The target is UPF0235 protein ECTPHS_03964, from Ectothiorhodospiraceae.

Target sequence: MHSEAAGSNRWWQWRHDTLVLRLKLQPRASRDKLGEPLGDRLKVYVTAPPVEGAANERLLKLIARHCGVARSRVTLEAGATSREKSVAVDAPEHLPPPLDVCRPATR

Starting nanobody sequence: QLQLVESGGGLVQAGGSMRLSCAASRNIDGFLMGWHRQAPGKQRELVAKIGKRYTSYADSVKGRFTISRDNTKNTVYLQMNSLKVEDTAVYYCAAFNVETFEEYWGQGTQVTVSS

In silico complex, binder last:
Amino acid sequence: MHSEAAGSNRWWQWRHDTLVLRLKLQPRASRDKLGEPLGDRLKVYVTAPPVEGAANERLLKLIARHCGVARSRVTLEAGATSREKSVAVDAPEHLPPPLDVCRPATR
Amino acid sequence: QLQLVESGGGLVQAGGSMRLSCAASRNIDGFLMGWHRQAPGKQRELVAKIGKRYTSYADSVKGRFTISRDNTKNTVYLQMNSLKVEDTAVYYCAAFNVETFEEYWGQGTQVTVSS
Repeated sequence: MHSEAAGSNRWWQWRHDTLVLRLKLQPRASRDKLGEPLGDRLKVYVTAPPVEGAANERLLKLIARHCGVARSRVTLEAGATSREKSVAVDAPEHLPPPLDVCRPATR
Repeated sequence: QLQLVESGGGLVQAGGSMRLSCAASRNIDGFLMGWHRQAPGKQRELVAKIGKRYTSYADSVKGRFTISRDNTKNTVYLQMNSLKVEDTAVYYCAAFNVETFEEYWGQGTQVTVSS
């Protein structure tokens, strides 16, 4: 991240037990994959063409799989027609890389 | 900026019902909305939250309270049934912007459940 004077924001935030993710979608990829953070977003690759809805559904399934939760606990909250998306995950069970940086600091 | 105004609180007998409303000053699409409450001498607690496709409730209110939203009216509701004295609290509406991560709160509305 750049200096505080640059106004950088995290690509994740907890709201109680909900994890909210700021994502940048890359459709037509060779495989579905969580990519690396770039600025205030996490890049996410999906194989679906950029037809309305198809890429979104693959994105949400990918997030659900990584977080170990049912698809119904993952919601696209903003950016339905944009590559810049906000996704909410209710009570994620797992946070594997690159999501491991989102883990709460406490035990 | 988002302004939230709660209404619908008041005095109700135990076993009764009450509906709270939270009017937002603008479109609530892109916000996670929720109701919290703070009873005398206790910390504020989440009661219910609602996104586009999911709702979640505190264990103490499951089956009795229902959160809903009407985006055309920029309003979130909390239907409270089978009220108990323990539900007595100030109820706060909260909004969380999923794009900016900014958080907004209403001033609260008092709910008092008498036996």

None of these binders was made or assayed, so every structure and every effect on binding is a prediction.

The first step is Lys49→Asn, in the binder's CDR2 (numbering runs sequentially along each chain). The lysine forms salt bridges with target Asp17 and Asp90 and a hydrogen bond to Thr18. The mutation is predicted to be tolerated, with no real gain, so the starting sequence remains the working design. Asn49 only grazes Thr18, and binder Leu32 moves from target Glu77 to Arg15. The salt bridges may be worth little, as is common when water competes for the charges.

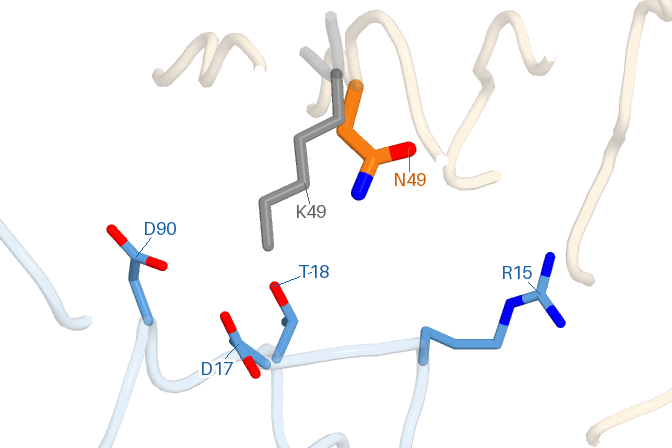
Lys49→Asn, with the old side chain in gray, the new one in orange, and target Arg15, Asp17, Thr18 and Asp90 in blue. Dashes in these pictures mark polar contacts in a single prediction; the text goes by what most predictions agree on, which may be fewer bonds.

Next, Leu32→Val in CDR1 is paired with Phe101→Tyr in CDR3. Leu32 rests against target Glu77, while Phe101 lies among Trp11, Trp12, Gln13, Val20 and Arg22. This variant is predicted to bind far worse and is dropped. It has no reliable modelled placement, so the cause could be the shorter aliphatic side chain, the added hydroxyl, or both.

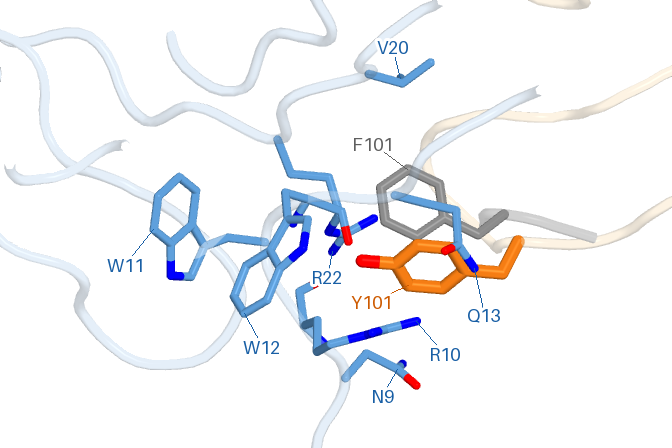
Phe101→Tyr, overlaid on the working design's pose, with target Trp11, Trp12, Gln13, Val20 and Arg22.

Gly51→Asn and Phe101→Ala add a side chain where CDR2 brushes target Glu77 and remove the ring beside Trp11 and Val20. By the model, the result is much less likely to bind, and neither mutation is kept. No dependable complex emerges. Alanine probably leaves the ring's broad contact surface uncovered, though asparagine may also fit poorly in place of glycine.

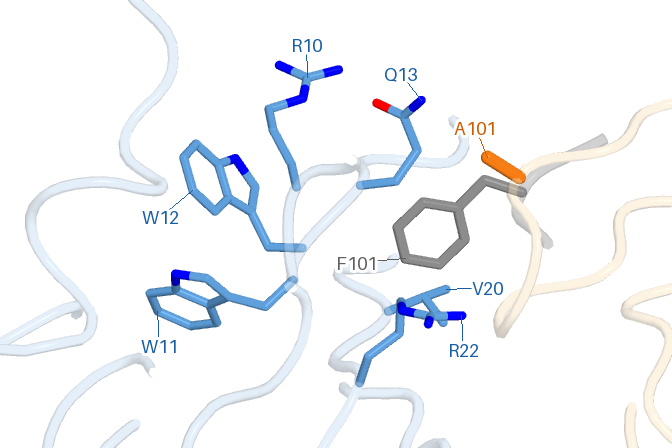
Phe101→Ala, overlaid on the working design's pose, near target Trp11, Trp12, Val20 and Arg22.

Glu99→Ile changes a CDR3 residue that lies against target Ala78 and hydrogen-bonds through its backbone to Arg22. The mutation is predicted to improve binding, and it enters the working design. Ile99 makes the same contacts, while binder His36 loses its hydrogen bond to target His16 and binder Lys49 its salt bridge to Asp90. A nonpolar neighbor may suit Ala78, but the contacts do not explain the gain.

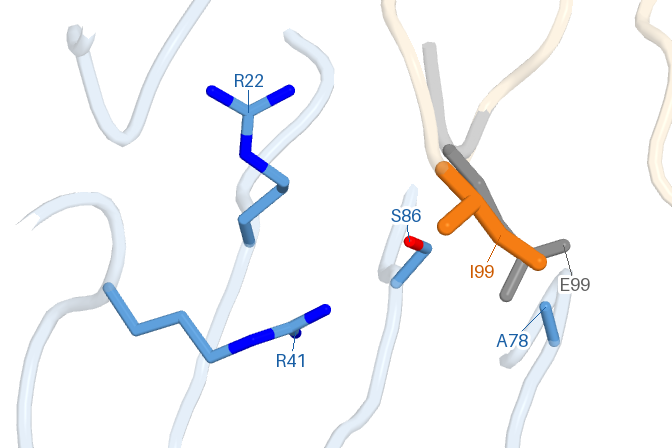
Glu99→Ile, with target Arg22, Arg41, Ala78 and Ser86.

The following step combines Tyr54→Trp with the reversal Ile99→Glu. Tyr54, in CDR2, only skims target Thr18, Thr75, Glu77 and Ala88; Ile99 contacts Ala78 and Arg22. The pair is predicted to be advantageous, and both mutations carry forward.

Trp54 settles against Thr18 and Thr75 and hydrogen-bonds to Glu77. Glu99 retains that position's contacts, and binder Lys52 loses a hydrogen bond to the Glu77 backbone. Because the working design now differs from the start only at position 54, its advantage over the start belongs to tryptophan. The larger indole likely reaches across the target's strands while offering its NH to the glutamate.

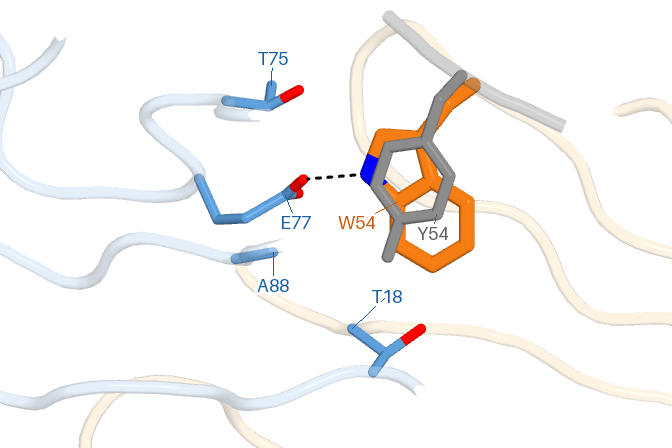
Tyr54→Trp, with target Thr18, Thr75, Glu77 and Ala88.

In CDR3, Phe101→Met replaces the ring lying along target Trp11 to Gln13, and Glu103→Arg replaces the salt-bridge partner of target Arg15. Together they are predicted to impair binding severely and are discarded. The model cannot place this binder with confidence. Arginine would plausibly repel Arg15, and flexible methionine may be a poor substitute for a flat ring.

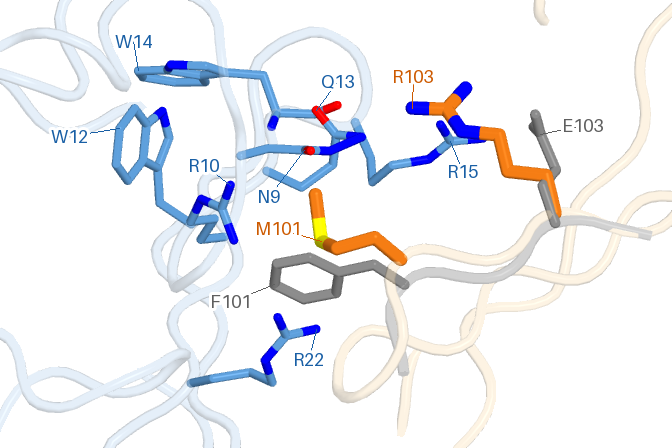
Phe101→Met and Glu103→Arg, overlaid on the working design's pose, with target Trp12, Gln13, Arg15 and Arg22.

Phe96→Val and Thr100→Ile also fall in CDR3. Phe96 covers target Gln13, Arg15 and Val20, and the Thr100 backbone hydrogen-bonds to Arg22. Predicted binding is far worse, so the working design stands. With no trustworthy structure, one can only infer that valine is too short to cover the same surface, or that isoleucine disturbs the loop.

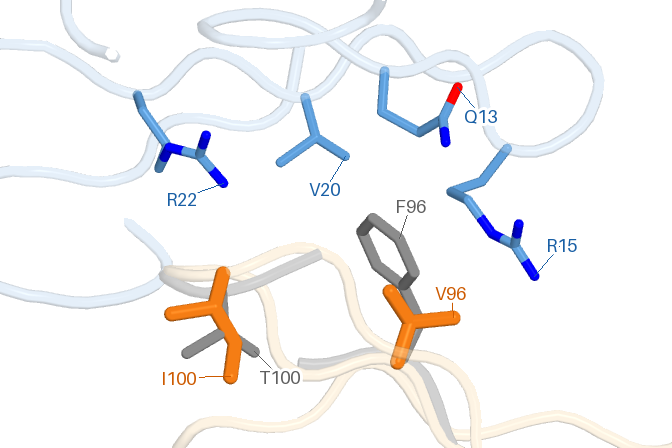
Phe96→Val and Thr100→Ile, overlaid on the working design's pose, with target Gln13, Arg15, Val20 and Arg22.

Back in CDR2, Arg53→Asp accompanies Trp54→Phe. Arg53 has only a glancing contact with target Thr75, whereas Trp54 engages Thr18, Thr75 and Glu77. The combination is predicted to be very damaging and is set aside. The binder shifts, and both new residues lean on Thr75, but position 54 loses Thr18 and Glu77. Binder Lys49 also loses a hydrogen bond to the target's Arg15 backbone. Phenylalanine's smaller ring, which has no hydrogen-bond donor, may be responsible, although the charge reversal could contribute.

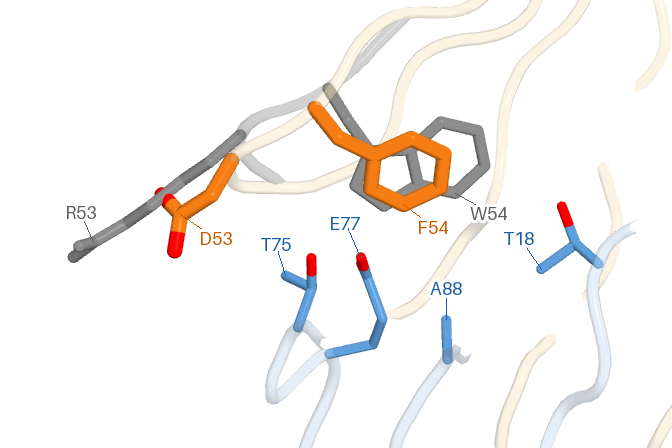
Trp54→Phe and Arg53→Asp, with target Thr18, Thr75, Glu77 and Ala88.

Lys52→Glu and Trp54→Arg alter neighbors of target Glu77. Lys52 lies against it and bonds to it through the binder's backbone, while Trp54 donates a hydrogen bond. The model rates this variant far less likely to bind, and it is not retained. Glu52 keeps the lysine's contacts but puts a negative charge beside Glu77. Arg54 reaches toward target Ser72, Arg73 and Thr75 and forms a salt bridge with Asp90, while binder Lys49 again loses its bond to Arg15. The new contacts apparently cannot offset charge repulsion and the missing indole.

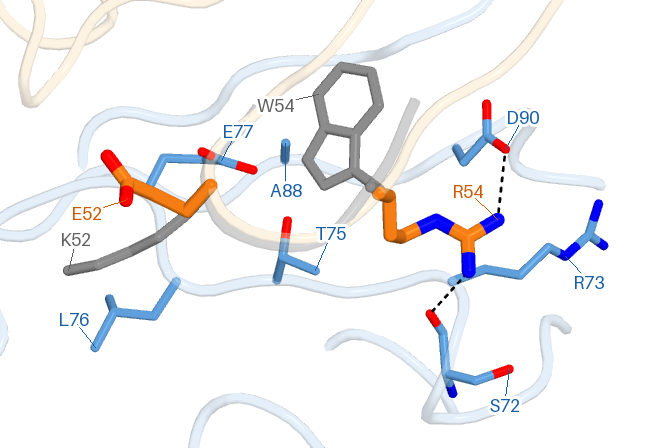
Trp54→Arg and Lys52→Glu, with target Ser72, Arg73, Thr75, Glu77 and Asp90.

Another step joins Lys52→His, beside target Glu77, with Phe101→Glu, in the patch around Trp11, Trp12 and Val20. It is predicted to impair binding greatly, leaving the working design unchanged. No convincing pose is found. Pressing a carboxylate against a surface that suits a phenyl ring is probably costly, but histidine's share is unknown.

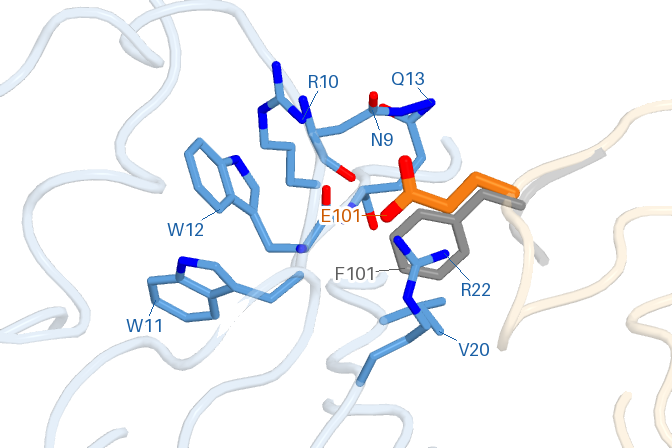
Phe101→Glu, overlaid on the working design's pose, with target Trp11, Trp12, Gln13, Val20 and Arg22.

Arg53→Asp is now tried with Ser56→Thr. Arg53 just reaches target Thr75, and Ser56, also in CDR2, has no consistent target contact. The variant is predicted to bind much worse and is rejected. Its placement is uncertain, and the old contacts do not explain so large a loss. Since both Asp53 variants fare badly, added negative charge in the loop facing Glu77 is a reasonable suspect.

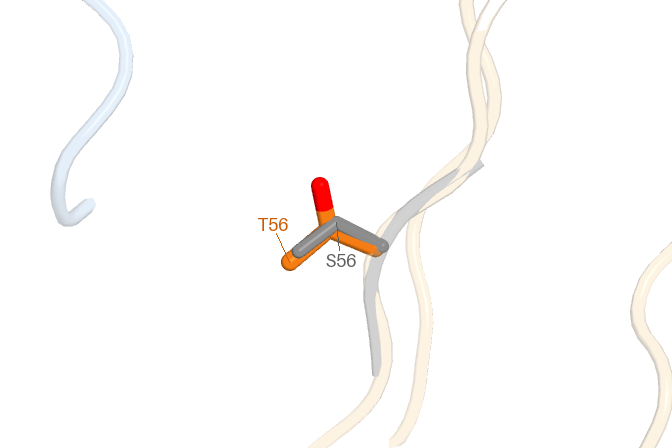
Ser56→Thr, overlaid on the working design's pose, with no target residue close enough to draw.

Gly51→Lys and Lys52→Asn move the lysine back by one position. Gly51 sits at the edge of target Glu77, and Lys52 contacts it directly. This pair is predicted to be highly damaging and goes no further. The model offers no reliable complex. As with asparagine at position 51, the loop may lack room for a side chain there, though neither replacement of the glycine is tested alone.

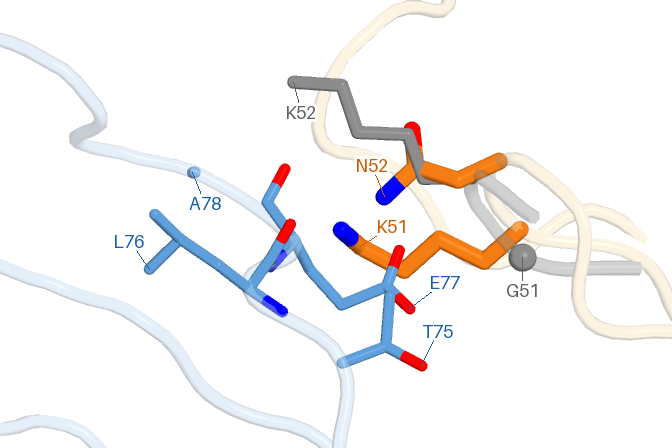
Lys52→Asn and Gly51→Lys, overlaid on the working design's pose, with target Thr75, Leu76, Glu77 and Ala78.

Lys52→Asn is then combined with Phe101→Tyr, changing the residue against target Glu77 and the ring between Trp11 and Arg22. By the model, this binder is far less likely to bind, so both mutations are left behind. Asn52 adds hydrogen bonds to the backbone of target Leu76 and Glu77. Tyr101 keeps the ring's packing and bonds to the backbone of Trp11, Trp12 and Val20. However, the binder shifts and its Lys49 loses the bond to Arg15. Extra hydrogen bonds need not help: these polar groups may cost more in lost hydration and fit than they return.

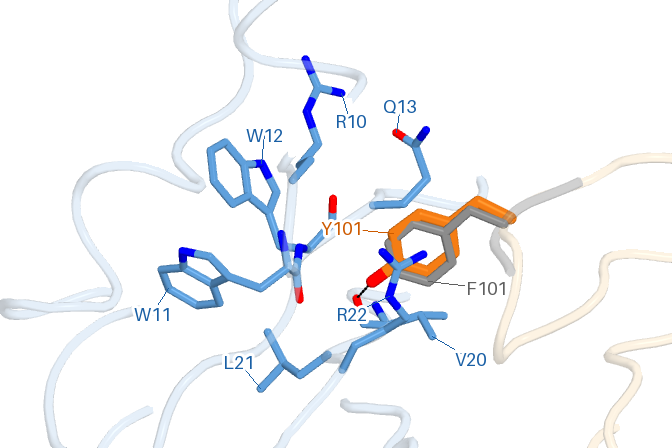
Phe101→Tyr, with target Trp11, Trp12, Gln13, Val20 and Arg22.

Trp54→His in CDR2 comes with Val98→Arg in CDR3. Trp54 spans target Thr18, Thr75 and Glu77, while Val98 nestles among Val20, Glu77 and Ser86, its backbone hydrogen-bonded to the serine. The variant is predicted to bind far worse, and neither mutation is adopted. No well-defined complex is obtained. Arginine may be too long and polar for valine's space, and histidine, although it can donate a hydrogen bond, offers less surface than the indole.

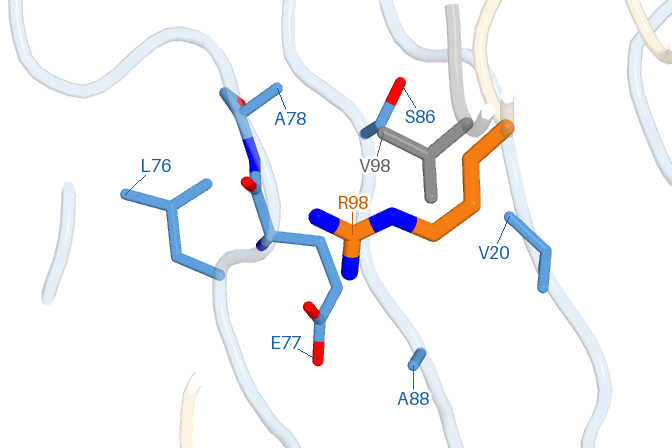
Val98→Arg, overlaid on the working design's pose, with target Val20, Glu77, Ala78 and Ser86.

Phe31→Tyr adds a hydroxyl to a CDR1 residue with no stable target contact. Predicted binding is essentially unchanged, and the working design keeps phenylalanine. Tyr31 makes no lasting contact either, which is probably why it is tolerated.

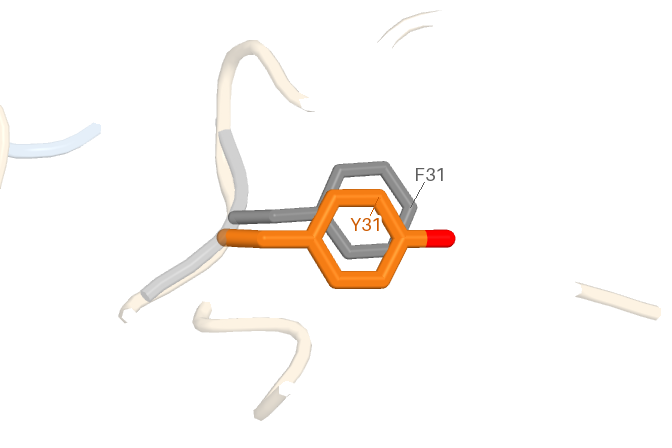
Phe31→Tyr, with no target residue near enough to show.

Gly30→Val in CDR1 is paired with Lys52→Ser in CDR2. Gly30 scarcely reaches target Glu77, while Lys52 rests on it and bonds to it through the binder's backbone. The pair is predicted to improve binding, and both mutations join the working design. Val30 now sits against target Ala78, and Ser52 keeps the backbone bond while adding a side-chain hydrogen bond to Glu77. Either the new nonpolar contact or the short, well-placed hydroxyl could account for the gain; this step does not separate them.

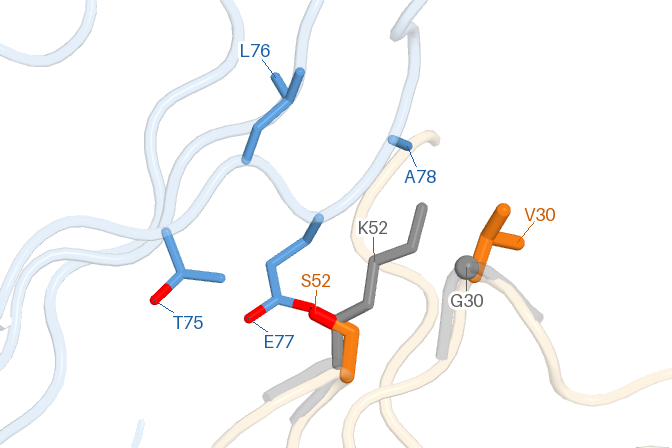
Lys52→Ser and Gly30→Val, with target Thr75, Leu76, Glu77 and Ala78.

The best design overall carries Gly30→Val, Lys52→Ser and Tyr54→Trp. It is predicted to bind far better than the start, and its interface is modelled with confidence.

Final nanobody sequence: QLQLVESGGGLVQAGGSMRLSCAASRNIDVFLMGWHRQAPGKQRELVAKIGSRWTSYADSVKGRFTISRDNTKNTVYLQMNSLKVEDTAVYYCAAFNVETFEEYWGQGTQVTVSS

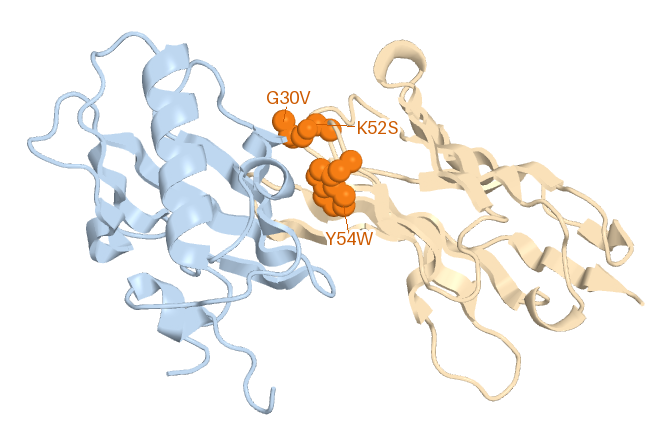
The final complex, with the target in pale blue, the binder in pale orange, and the side chains of binder Val30, Ser52 and Trp54 as orange spheres.

Against this target, the predictions favor a CDR3 that lays nonpolar side chains around target Val20: phenyl rings at binder positions 96 and 101 and a compact valine at 98. Positions 99 and 100 hold target Arg22 through their backbones, with either glutamate or isoleucine acceptable at 99, and an acidic residue at 103 pairs with target Arg15. Around target Glu77, they favor tryptophan at 54, which donates a hydrogen bond while covering target Thr18 and Thr75, and the combination of a small hydroxyl at 52 with valine at 30. Binder Lys49 makes several polar contacts but appears replaceable, at least in the starting design.

The predictions argue against replacing binder Phe101, even with tyrosine, against shrinking the rings at 54 or 96, and against enlarging Gly51 or Val98. They also disfavor negative charge at 52 or 53 and positive charge at 103. Each of these cautions rests on paired mutations, so the strongest are those that recur with different partners, as at positions 101 and 54.